Swapping side chains on a minibinder for a bacterial toxin

The target is a bacterial toxin, or possibly one domain of it: MDKIIRWDEAKNQLLQLQRVVSFEEVLNHIEQGTVLNRLMHPNREKYPHQEIFVVEMKGYIWYVPFVENESEIFLKTIIPSRKLLKSFGGKKQ

The starting binder has 90 residues: QPPPYEENYTVEDLRYLLNFMFGGQPGPGEDISSVPLPDPNDDEYFKYSNKKDRKRLKKFIKKLRKGELSKKERIEFADLLDEIILENLQ

The predicted pose of the binder on its target:
Amino acid sequence: MDKIIRWDEAKNQLLQLQRVVSFEEVLNHIEQGTVLNRLMHPNREKYPHQEIFVVEMKGYIWYVPFVENESEIFLKTIIPSRKLLKSFGGKKQ
Amino acid sequence: QPPPYEENYTVEDLRYLLNFMFGGQPGPGEDISSVPLPDPNDDEYFKYSNKKDRKRLKKFIKKLRKGELSKKERIEFADLLDEIILENLQ
């Protein structure tokens, strides 16, 4: 509610072409509170504002690196995770 | 549907994951190419990783810097970074 979520639209279009995912889908997950996890950089002292969302989309698990400040979150890209898919996608097997 | 194929890991992807654990991220208007790779000869970058992972990371980083990662090696590097990130989930 308190931060504006932004991204590079050219990158968004490339992600849709190459991976069939979009920052709009990520935004929807953030707004609905359905992000699977929010991971922080281990060096919190030097990089306190550099984090990754973990999101399920299209049957896959994705990392979404982002940077933030007081007023906004800027999504950088959307990267598939092969190992995390086993962790989240394998339940009840 | 799964992602189209294994070539889905670009050099850009690897830089973002690597720097999430071991370096900095670019600002909103900046590209990941503007952020230096962690120096493989500076152990301070890797103090949050175990000794076995450091050796593999340094090897992959040297190849990444030279543009010498094969498609298979990009997948192997991504799998290593995934494993390290999973260790930091809990």

Every structure and outcome here is a computed estimate, and none has been measured.

The target's site combines hydrophobic residues, including Leu39, Ile52, Tyr63 and Ile79, with the positive charges of Lys11, Arg19, Lys76, Arg82 and Lys83. The binder meets it mainly with its first and fourth helices and nearby loops. Each candidate is built on the running best, initially the starting binder, and compared with it.

Is binding diminished in the P4E variant? No, it is predicted to be undiminished. Pro4, in the binder's opening loop, only grazes target Gln18, and glutamate finds no lasting partner, so there seems little to lose. The swap is set aside.

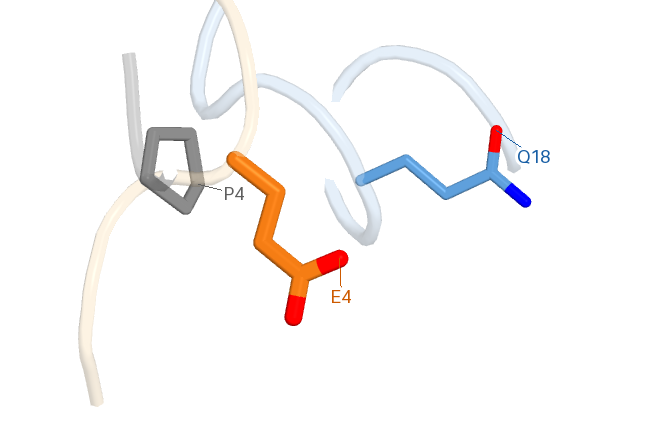
P4E beside target Gln18, with the old side chain gray, the new one orange and target residues blue. Throughout, dashed lines are the polar contacts of just the one model drawn; the text follows the consensus of the predictions, so the two can differ.

Do E12R, D13E and F20M make this a better binder? No, a worse one, by prediction. In the first helix, Arg12 loses the salt bridge to target Lys11, while Glu13 preserves the one to Arg19. Phe20 lies against target Leu39, Met40, His41, Glu51 and Ile52, but methionine retains only the Ile52 packing and a backbone bond to His41. Either loss could matter.

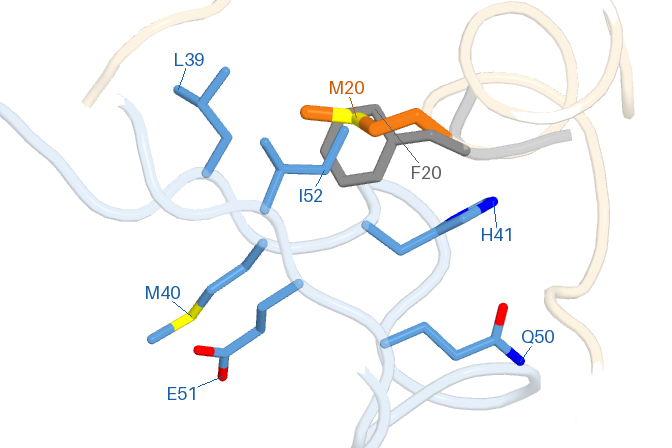
F20M among target Leu39, Met40, His41 and Ile52.

Are N19Y, F20V and G23Y worth making? Probably not; binding is predicted to fall sharply. All three original residues, around the end of the first helix, form backbone hydrogen bonds with target His41. The candidate cannot be placed reliably, so lost aromatic packing and crowding by the tyrosines are only guesses.

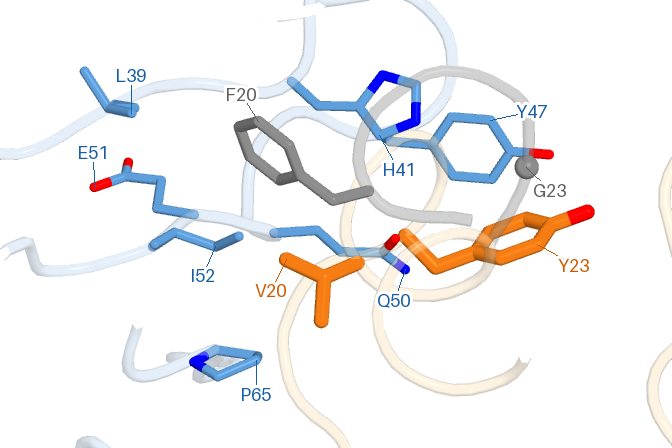
F20V and G23Y overlaid on the earlier pose, near target His41, Tyr47 and Ile52.

Does E6P diminish binding? No, predicted binding is enhanced. Glu6 has no stable partner, whereas proline rests against target Tyr60 and Pro80, and binder Glu7 gains a salt bridge to target Arg82. The rigid, nonpolar ring plausibly settles the opening loop on this patch, outweighing lost backbone bonds to target His41. This becomes the running best.

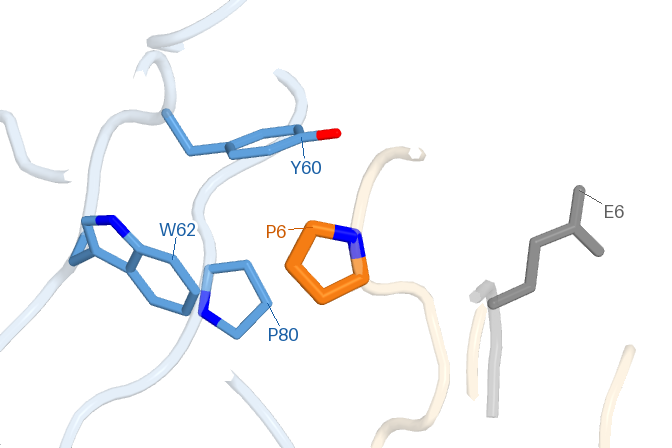
E6P beside target Tyr60, Trp62 and Pro80.

Do P6E and I75K improve the binder? No, it is predicted to be worse. Glutamate at position 6 still touches target Tyr60 but leaves Pro80. In the fourth helix, lysine keeps isoleucine's contact with target Arg82 while bringing two positive charges together. Lost packing and repulsion may both contribute.

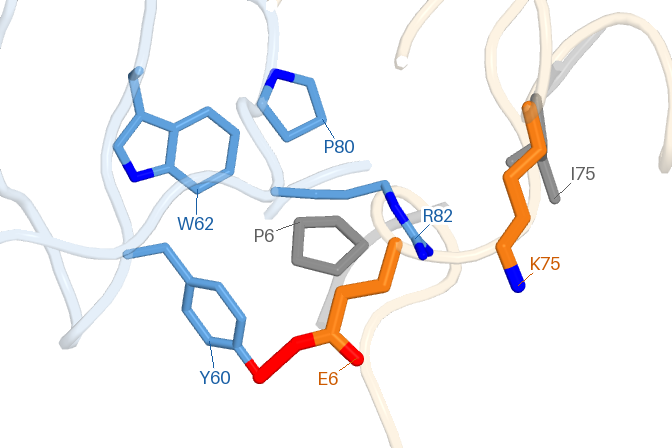
P6E and I75K with target Tyr60, Pro80 and Arg82.

Is it worth trying D13N with Y16N? Probably not; a large drop in binding is expected. Neutral Asn13 cannot keep the salt bridge to target Arg19. Tyr16 spans target Pro65, Lys76 and Thr77, while the smaller asparagine meets only Ile79. The first helix thus gives up a charge pair and a broad surface together.

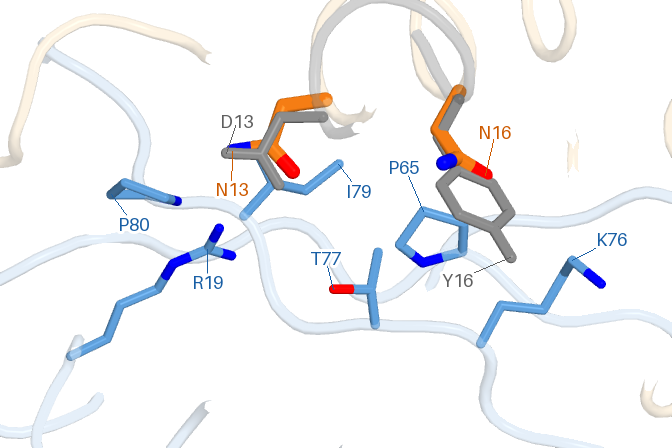
D13N and Y16N with target Arg19, Pro65, Lys76 and Ile79.

Is binding diminished with P3R, Y5V and P6G? Yes, in the prediction it is. Binder positions 3 and 5 let go of target Tyr60 and Arg82, respectively, and Gly6 merely brushes target Pro80. The binder shifts, perhaps because a loop stripped of two prolines is too flexible.

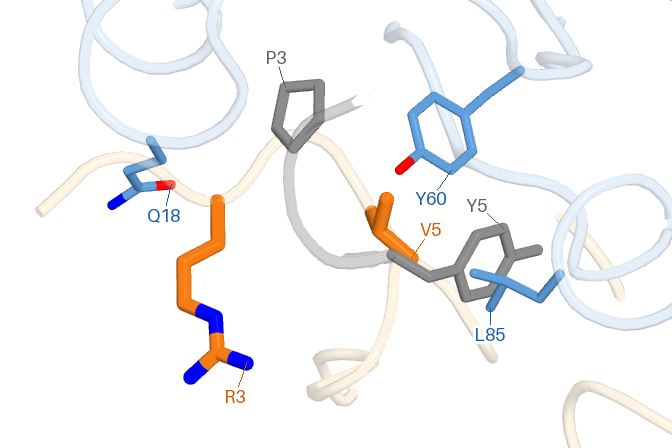
P3R and Y5V with target Gln18, Tyr60 and Leu85.

Does G23L make a better binder? No, the modelled binding is weaker. Just past the first helix, this residue's backbone bond moves from target Gln50 to His41, and binder Phe20 stops leaning on Gln50. Other contacts form, so the cause is unclear, though glycine may allow a turn that leucine resists.

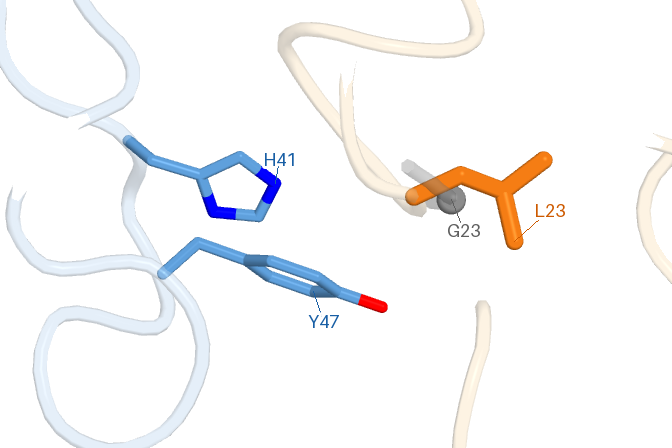
G23L near target His41 and Tyr47.

Would D13N with L17I be worthwhile? Probably not; predicted binding falls steeply. Ile17 keeps leucine's contacts with target Tyr63 and Ile79, but Asn13 reduces the salt bridge with target Arg19 to a hydrogen bond. Both candidates carrying D13N fare badly, suggesting that the charge matters, although neither isolates it.

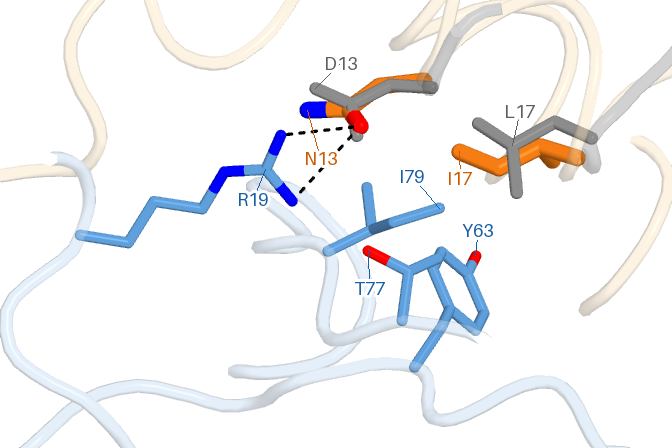
D13N and L17I with target Arg19, Tyr63 and Ile79.

Do Q25L and E30L diminish binding? Yes, greatly, according to the prediction. In the loop after the first helix, Gln25 touches target Gln50, and Glu30 makes a backbone bond with target Lys76. The candidate has no trustworthy bound arrangement, so contacts cannot tell us which swap is responsible.

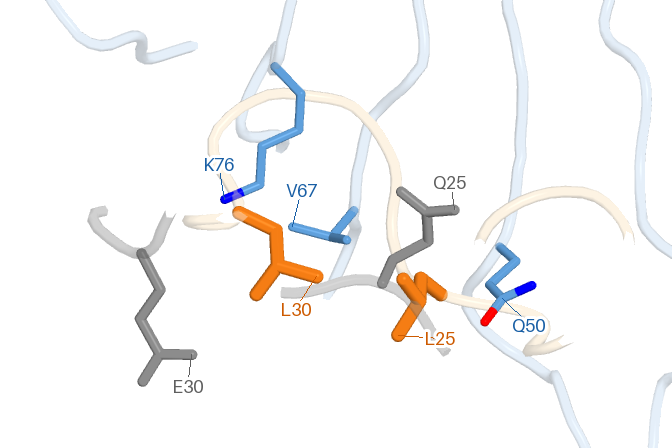
Q25L and E30L overlaid on the earlier pose, near target Gln50, Val67 and Lys76.

Is the binder better with Y9Q, F20Y and G24A? No, it is computed to be worse. Gln9 keeps a hydrogen bond to the backbone of target Pro80 but loses tyrosine's packing against Ile79, Pro80 and Arg82. Tyr20 adds a bond to the backbone of target Met40, and Ala24 reaches target Tyr47. These gains may not repay the missing ring at position 9.

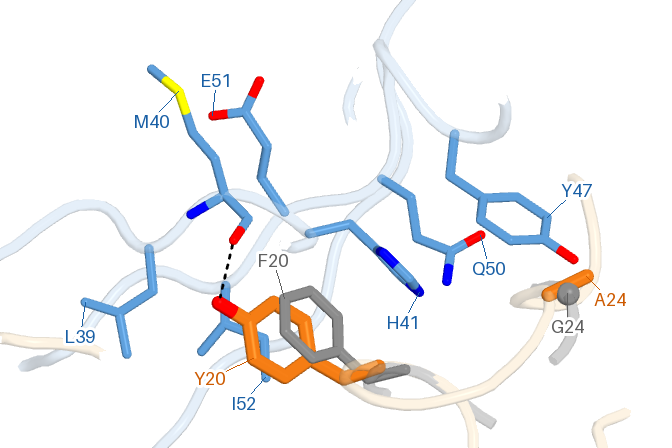
F20Y and G24A with target Met40, His41, Tyr47 and Ile52.

Are I75T and E83K worth it? Not for binding; no real change is expected. In the fourth helix, threonine touches target Arg82 as isoleucine does. The binder's new lysine lies against target Lys83, which glutamate scarcely reaches, so added contact may offset the like charges. Neither swap is kept.

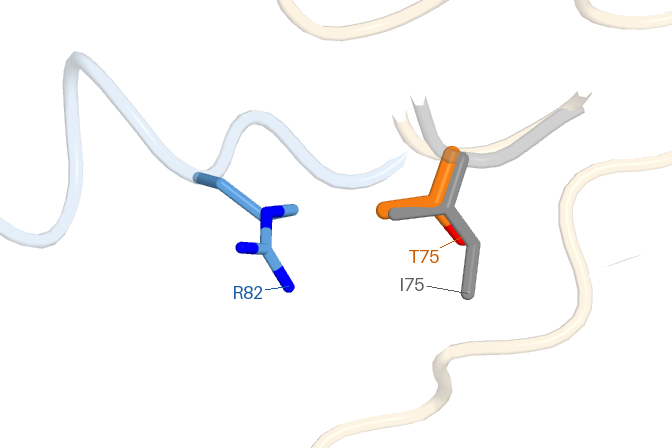
I75T beside target Arg82.

Is binding diminished by P4E, D82E and E83D? No, it is predicted to be enhanced. Glu4 gives up a backbone bond to target Tyr60, Glu82 preserves hydrogen bonds to target Tyr63 and Ser81, and Asp83 gains a salt bridge with target Lys83. That bridge is a plausible contributor, though no swap is isolated here. All three enter the running best.

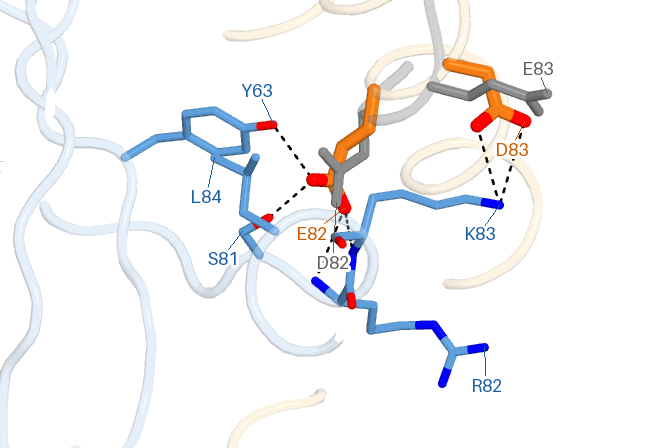
D82E and E83D with target Tyr63, Ser81, Arg82 and Lys83.

Do Q25K, E82D and D83E make a better binder? No, a worse one is predicted. Lys25 adds a bond to the backbone of target His49, and Glu83 still pairs with target Lys83. However, Asp82 loses packing against target Ser81, as Glu83 does against Lys83. The lengths of these acids may matter, or the new lysine may carry a cost.

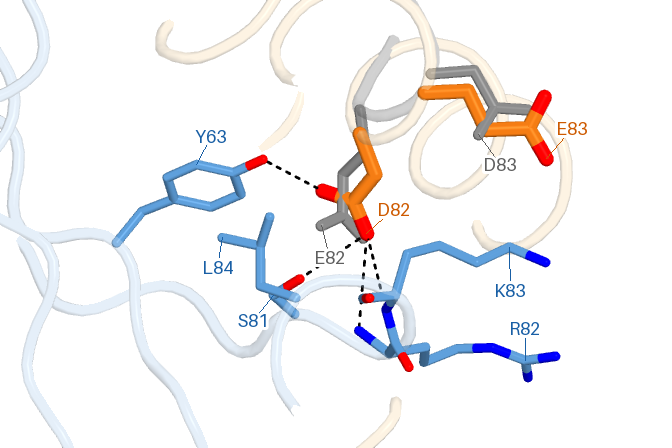
E82D and D83E with target Tyr63, Ser81 and Lys83.

Is Q25L with S49A worth making? Probably, yes; a gain in binding is predicted. Leu25 stays against target Gln50, adds a backbone bond to it and reaches hydrophobic Val67. Binder position 49 has no lasting contact either way, making leucine the likelier cause. Both swaps join the running best, and suspicion in the earlier Q25L candidate moves toward E30L.

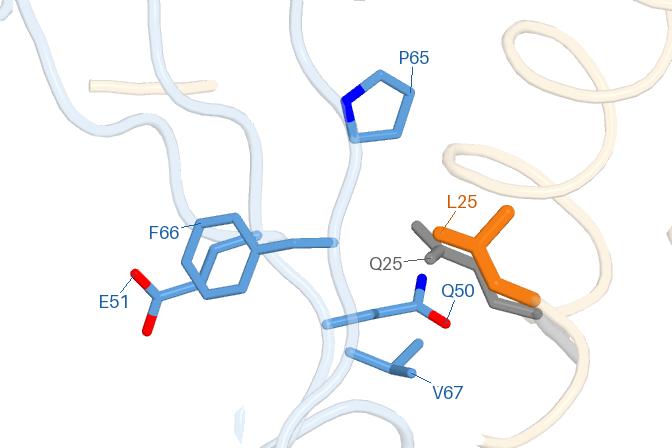
Q25L with target Gln50, Pro65 and Val67.

Is binding diminished in the L89Q variant? Yes, and the predicted loss is large. Near the binder's end, Leu89 nestles against target Leu39, Met40 and Pro42. Glutamine instead bonds to target His41 and Gln50 as the binder moves, suggesting that the nonpolar patch helps hold it in place.

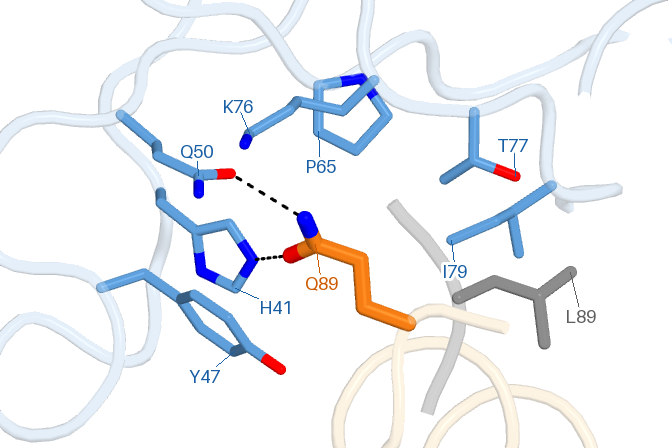
L89Q with target His41, Tyr47, Gln50 and Pro65.

Do P3E, P6E and L89Q improve the binder? No, it is predicted to be far worse. Neither glutamate holds on to the target, so contacts with its Tyr60 and Pro80 go, and Gln89 again leaves the nonpolar patch in a different binding arrangement. L89Q alone could account for a large drop.

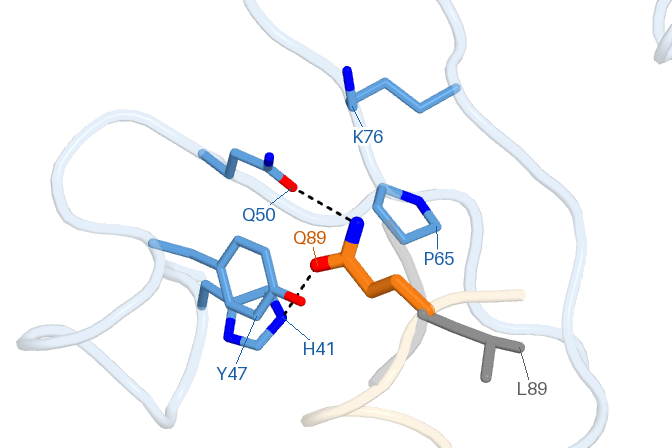
L89Q with target His41, Gln50 and Lys76.

Is P3E worth making alone? Not for binding; little change is expected. Binder Pro3 only skims target Tyr60, and glutamate makes no steady contact, so little seems at stake. The running best stands.

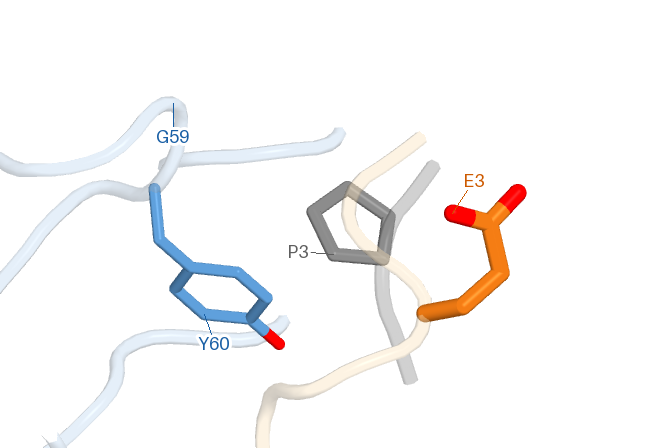
P3E near target Gly59 and Tyr60.

The overall best carries P4E, E6P, Q25L, S49A, D82E and E83D, and is predicted to bind far better than the start: QPPEYPENYTVEDLRYLLNFMFGGLPGPGEDISSVPLPDPNDDEYFKYANKKDRKRLKKFIKKLRKGELSKKERIEFADLLEDIILENLQ

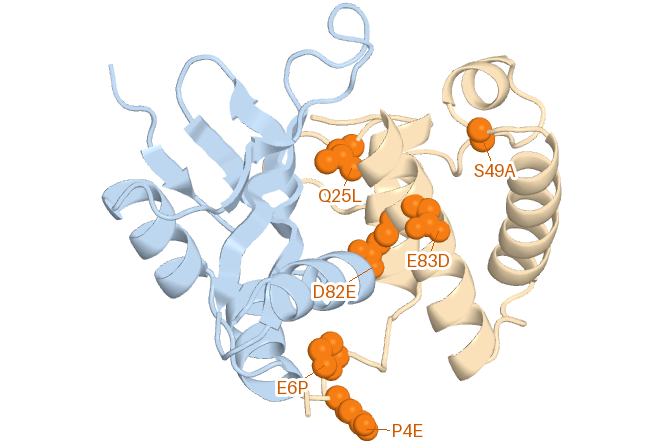
The final complex, with the target pale blue, the binder pale orange and side chains that differ from the start as orange spheres.

What, then, does this target want? The predictions favor nonpolar contacts spread across the site, most clearly binder Pro6 against target Tyr60 and Pro80, and binder Leu89 against target Leu39, Met40 and Pro42. With less certainty, since the swaps come in groups, they favor the binder's aromatic Tyr9, Tyr16 and Phe20, and Leu25 reaching target Val67.

They also favor acids facing the target's positive charges: binder Glu12, Asp13, Asp79 and Asp83 pair with target Lys11, Arg19, Arg82 and Lys83, respectively, although Asp79 is never varied. Binder Glu82 supplies hydrogen bonds to target Tyr63 and Ser81. Binder positions 3 and 4 tolerate glutamate, but the predictions argue against leucine in place of Gly23 or glutamine in place of Leu89, and probably against neutralizing Asp13 or Glu30, or placing a lysine beside target Arg82.